# Mutating a minibinder against the iron-only hydrogenase system regulator

The target is the iron-only hydrogenase system regulator from Bacillota.

Target sequence: MDGKYCQVVIVELPQREEQAPKVQDVFTKYGTCILTRQGVHDLNNNMGVITLSVRAEDEYMDEFSKELSAIPGVRVNVVKTGCY

Starting binder sequence: HLREFLEIRSEHAISRITVAPDGTLRLDLVSSPRNFDASPDGDKFFRLVDEFGAKHPDVRSTHNATRNGRASFTAKVTDAQARDFLALARERLR

All structures and binding effects described here are computed predictions, and none has been measured.

## Mutant 1: F46Y

F46Y is predicted to be unfavorable for binding. The binder's Phe46 sits in a helix and rests against target Gln24 and Arg37. Tyrosine keeps these partners, so the local contacts do not explain the loss. Elsewhere, target Arg16 trades a hydrogen bond with the backbone of binder Gly53 for a salt bridge with binder Asp50. The starting design remains the template, the best design so far on which each mutant is built.

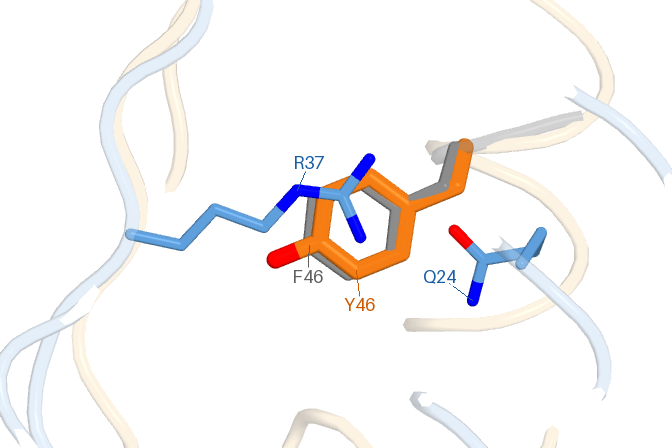
F46Y beside target Gln24 and Arg37, with the old side chain in gray, the new one in orange and target residues in blue. Dashes in these pictures mark polar contacts in a single prediction; the text follows the consensus of the predictions, so the two can differ.

## Mutant 2: D43E/V49L

In the presence of D43E/V49L, predicted binding appears enhanced. Both positions lie in the binder's helix. Asp43 grazes target Gln24 and Thr28, the longer glutamate grazes only Thr28, and neither residue at 49 makes lasting contact. Binder Arg47, however, gains a hydrogen bond to the backbone of target Pro21, so the benefit may be indirect. Neither mutation can be credited alone, and both enter the template.

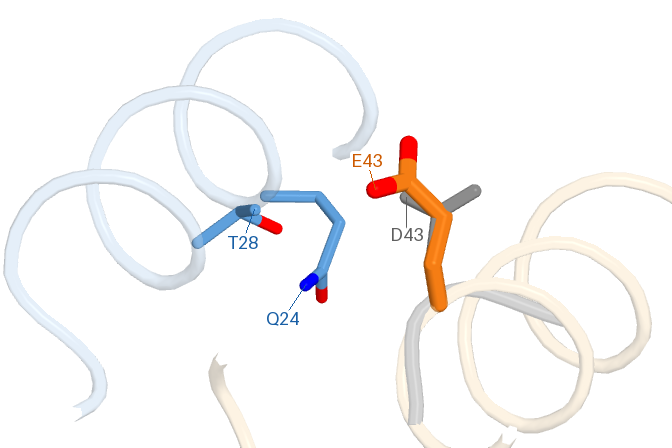
D43E beside target Gln24 and Thr28.

## Mutant 3: R47I

The R47I mutant is predicted to engage the target far less strongly than the template does. From the binder's helix, Arg47 hydrogen-bonds to the target backbone at Pro21, lies against Gln24 and forms a salt bridge with Asp25. Isoleucine keeps none of this, probably because it lacks arginine's reach and charged tip.

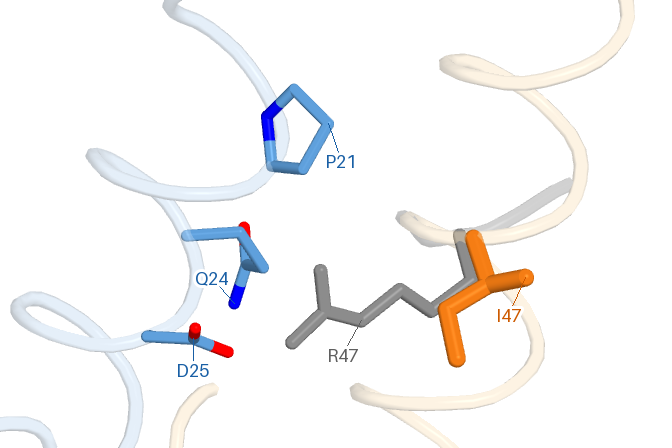
R47I with target Pro21, Gln24 and Asp25.

## Mutant 4: A38V/F46L

A38V/F46L is computed to be strongly unfavorable for binding. In a binder loop, Ala38 fits against target Gly31, whereas the bulkier valine only brushes Thr28. Leucine at binder position 46 still reaches target Arg37 but loses Gln24. The loop forms new hydrogen bonds to the target, which apparently do not make up for the lost packing. Either mutation could be responsible.

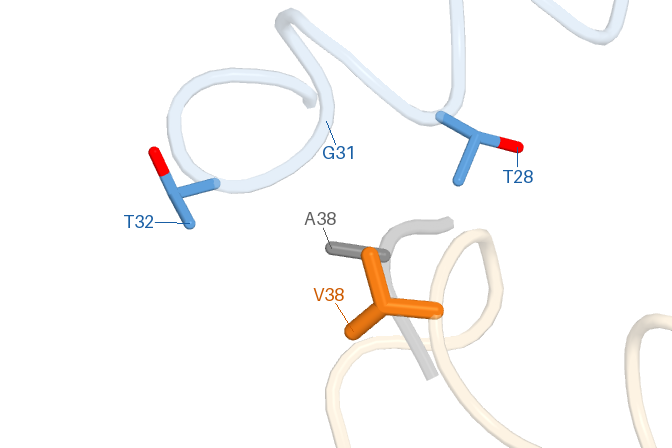
A38V near target Thr28, Gly31 and Thr32.

## Mutant 5: R47T

With R47T, modelled binding appears diminished. Threonine is polar, but like isoleucine it loses hold of target Pro21, Gln24 and Asp25. Polarity alone seems insufficient here, although these contacts do not explain why threonine costs less than isoleucine.

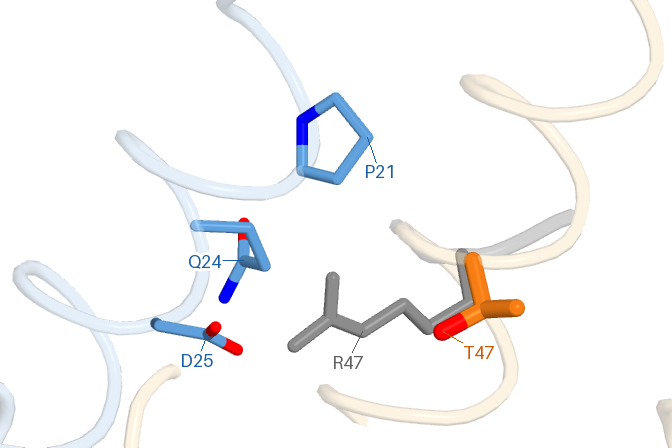
R47T with target Pro21, Gln24 and Asp25.

## Mutant 6: F46D

The F46D mutant is expected to bind less strongly than the template. Aspartate stays against target Gln24 and replaces the ring's packing on target Arg37 with a salt bridge. Meanwhile, binder Arg47 loses its contacts with target Pro21 and Gln24. Charged groups must shed water to pair, so the new bridge may not repay the loss of a broad aromatic surface.

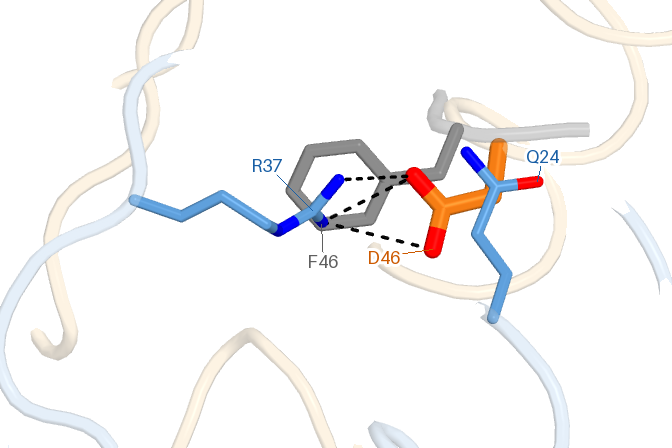
F46D beside target Gln24 and Arg37.

## Mutant 7: F46Y

F46Y, now on the template carrying D43E/V49L, is again predicted to be unfavorable. The ring still meets target Gln24 and Arg37, but this time binder Arg47 lets go of target Pro21, Gln24 and Asp25. The agreement between backgrounds suggests that even an added hydroxyl suits this site poorly.

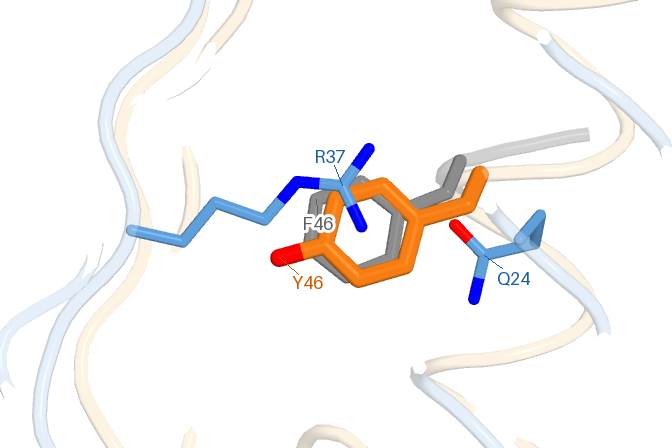
F46Y with target Gln24 and Arg37.

## Mutant 8: F46K

In the presence of F46K, predicted binding appears greatly diminished. The mutant cannot be placed reliably on the target, so its contacts are unknown. One plausible cause is repulsion, since lysine would bring a positive charge to where phenylalanine lies against target Arg37.

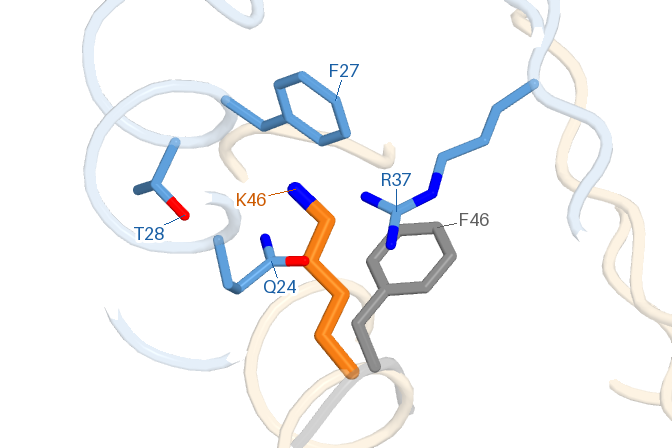
F46K laid onto the template's pose, with target Gln24, Phe27, Thr28 and Arg37.

## Mutant 9: D37A/R47L

The D37A/R47L mutant is modelled as engaging the target much less strongly than the template. The binder's loop residue Asp37 touches target Gly31 and Ile34 and forms a salt bridge with target Arg37, while alanine retains only Ile34. Leucine at binder position 47 loses all of arginine's contacts. Replacing Arg47 is costly by itself, so this result says little about alanine.

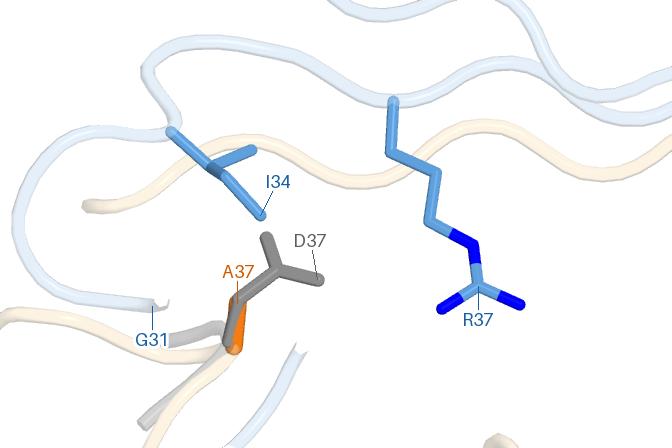
D37A near target Gly31, Ile34 and Arg37.

## Mutant 10: F46I/R67V

F46I/R67V is predicted to be highly unfavorable for binding. Isoleucine keeps contact with target Gln24 and Arg37. In a binder loop, Val67 preserves arginine's packing and backbone hydrogen bond with target Leu35. These unchanged partners explain little, but binder Arg47 loses target Pro21 and Gln24. A branched side chain at 46 may support its neighbor less well than a flat ring, though R67V could also contribute.

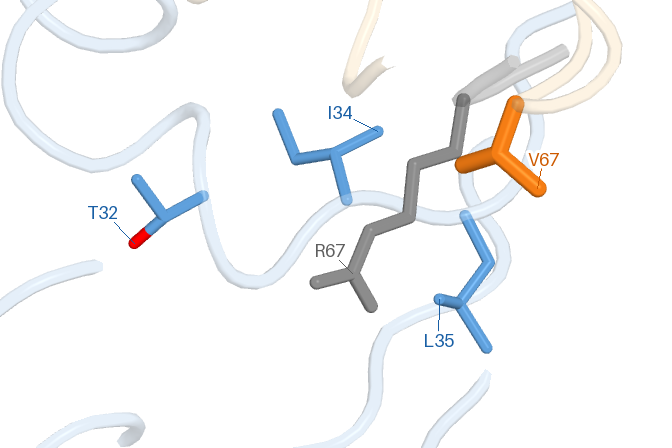
R67V with target Thr32, Ile34 and Leu35.

## Mutant 11: D37F/L49V

With D37F/L49V, computed binding appears essentially unaffected. Phenylalanine gives up the salt bridge to target Arg37 but spreads across Gly31, Ile34, Leu35, Thr36 and Arg37. The restored binder Val49 only skims target Arg16. Wider packing may offset the lost charge pair, although the reversion at 49 clouds the comparison. The template is unchanged.

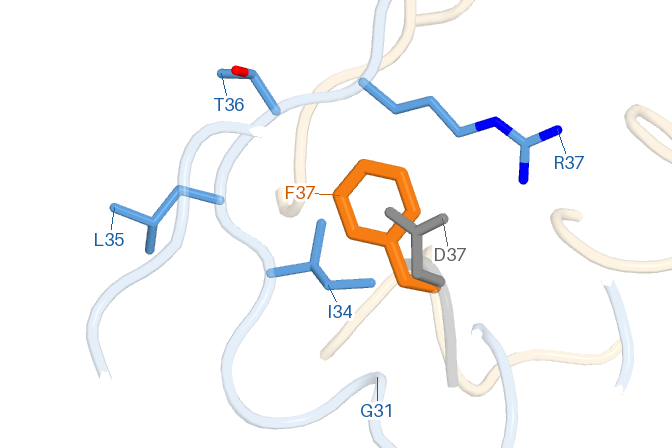
D37F with target Gly31, Ile34, Leu35, Thr36 and Arg37.

## Mutant 12: E43R/F46W

The E43R/F46W mutant is predicted to bind far less strongly than the template. Binder Arg43 settles against target Thr28, which glutamate only grazes, and tryptophan retains target Gln24 and Arg37. Once more, binder Arg47 loses target Pro21 and Gln24. The larger ring might crowd it, or the new positive charge one helical turn away might repel it.

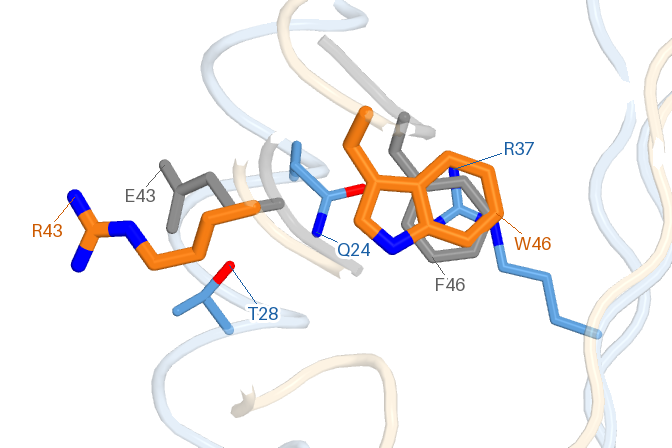
E43R/F46W near target Gln24, Thr28 and Arg37.

## Mutant 13: R60P

R60P is predicted to be favorable for binding. Position 60 lies in the loop just before the binder strand that pairs with the target. In the template, arginine leans on target Asp42, whereas proline meets the nonpolar Leu43. Proline also restricts the backbone and may steady the entry to the strand. R60P joins the template.

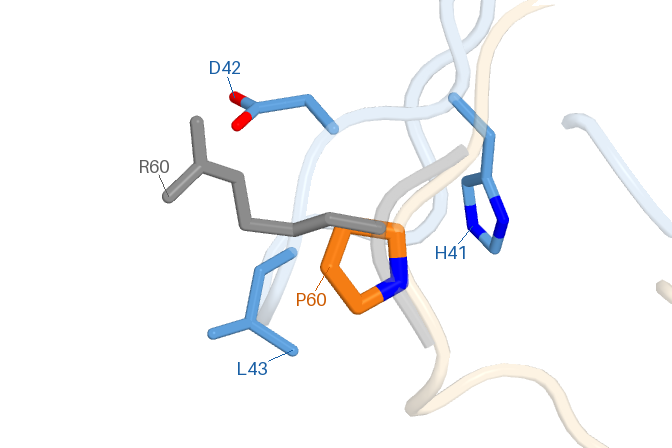
R60P beside target His41, Asp42 and Leu43.

## Mutant 14: P33Q/D37M

In the presence of P33Q/D37M, modelled binding appears enhanced. Binder loop position 33 has no lasting target contact before or after. Methionine keeps target Gly31 and Ile34, adds Thr36, and lies along Arg37 in place of the salt bridge. Binder Arg67 also gains a hydrogen bond to the backbone of target Thr32. A flexible nonpolar chain may fit this patch well, but removing the proline could help by freeing the loop. Both mutations are carried forward.

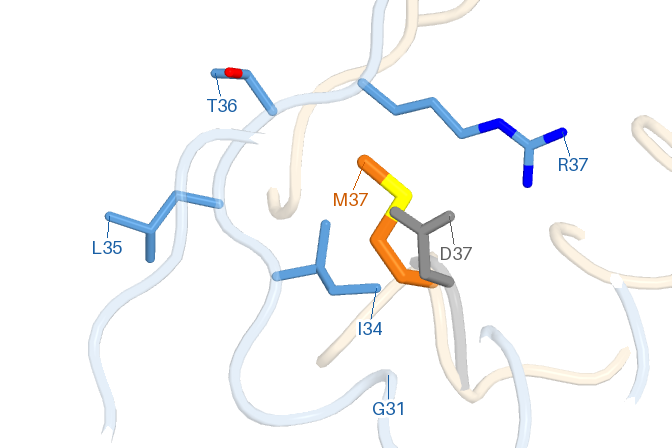
D37M with target Gly31, Ile34, Leu35, Thr36 and Arg37.

## Mutant 15: R47T/H63E

The R47T/H63E mutant is expected to engage the target far less strongly than the template. Threonine again forfeits the contacts of binder Arg47. On the binder's pairing strand, His63 packs against target Arg37 and Gly39, hydrogen-bonds to the former and pairs backbones with the latter. Glutamate makes only glancing contact with target Gln38, Gly39 and Val40. R47T alone costs less on an earlier template, suggesting that loosening the strand adds to the damage.

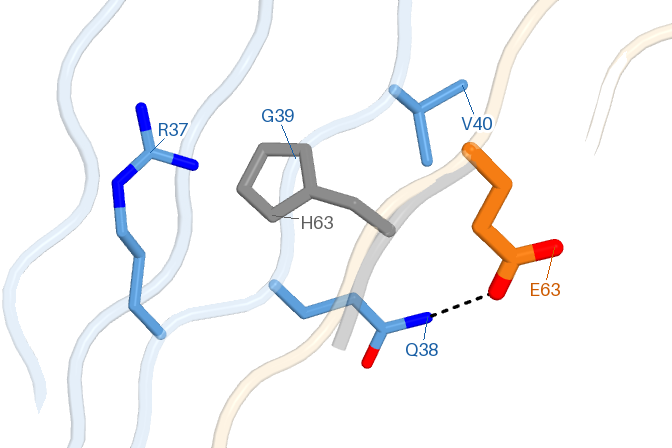
H63E near target Arg37, Gln38, Gly39 and Val40.

## Mutant 16: A65L/R67F

A65L/R67F is computed to be strongly unfavorable for binding. On the binder strand, Leu65 keeps alanine's backbone hydrogen bond to target Arg37 and adds packing against it. Binder Phe67 holds on to target Leu35 but loses arginine's hydrogen bond to Thr32, and binder Asn64 loses its bond to target Gln38. The added bulk may be a poor exchange for these polar contacts, though the mutations cannot be judged separately.

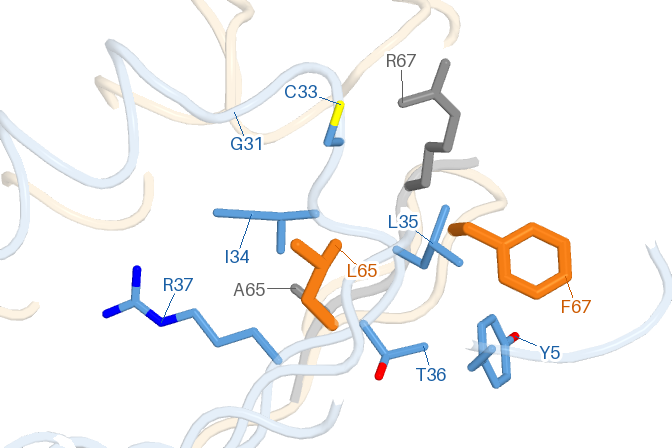
A65L/R67F with target Tyr5, Gly31 and Cys33 through Arg37.

## Mutant 17: M37W/T62E

With M37W/T62E, predicted binding appears sharply diminished. Tryptophan keeps methionine's partners and adds hydrogen bonds to target Thr28 and Ile34. On the binder strand, Thr62 scarcely meets target Gly39 and Val40, while glutamate hydrogen-bonds to Gln38. Yet binder Ala38, Asp50 and Pro57 lose their packing on target Gly31, Ala20 and Glu17, respectively. Local gains from either mutation may come at the expense of the overall fit, and neither is kept.

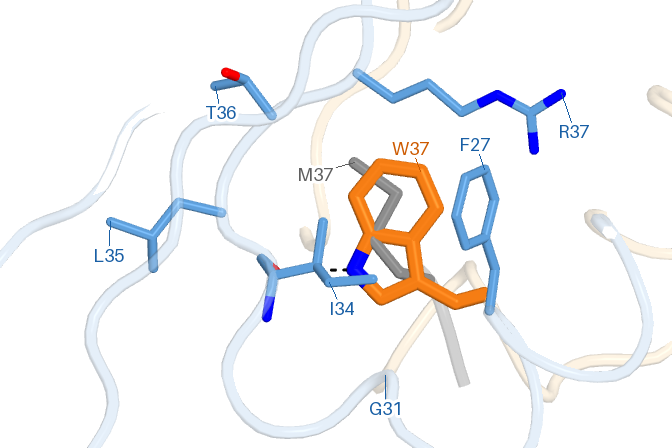
M37W with target Phe27, Gly31 and Ile34 through Arg37.

## The final design

The best design is mutant 14, which carries P33Q/D37M/D43E/V49L/R60P. It is predicted to bind far better than the starting design, and its interface is modelled with confidence.

Final binder sequence: HLREFLEIRSEHAISRITVAPDGTLRLDLVSSQRNFMASPDGEKFFRLLDEFGAKHPDVPSTHNATRNGRASFTAKVTDAQARDFLALARERLR

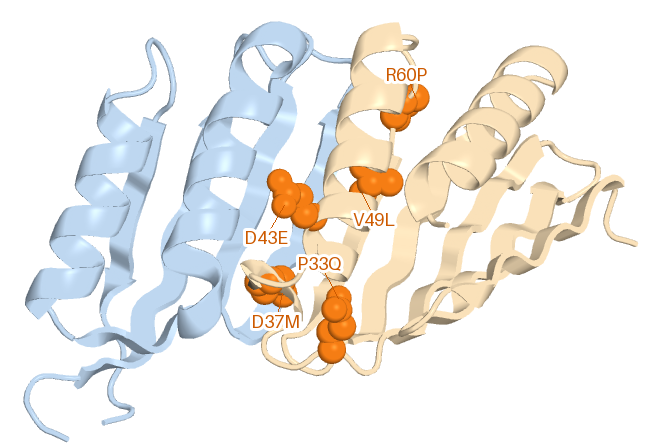
The final complex, with the target in pale blue, the binder in pale orange and side chains that differ from the start as orange spheres.

## What this target wants from a binder

The predictions favor a binder that pairs with the target's strand, through backbone hydrogen bonds from binder Ser61, His63, Ala65 and Arg67 to target His41, Gly39, Arg37 and Leu35, respectively. They support keeping His63, a small residue at 65 and Arg67, although these are changed only in double mutants. Proline is preferred to arginine at 60, beside target Leu43.

The clearest preferences lie in the binder's helix. Position 46 favors phenylalanine's plain aromatic ring against target Gln24 and Arg37, and position 47 favors a long, positive arginine that reaches target Asp25. At binder position 37, nonpolar packing can replace the salt bridge, with methionine alongside Gln33 faring best. Glu43 and Leu49 are favored as a pair despite having little direct contact.

The predictions argue against a charge or hydroxyl at 46 and against shorter, uncharged residues at 47. They also caution against gaining a local contact while disturbing established ones elsewhere.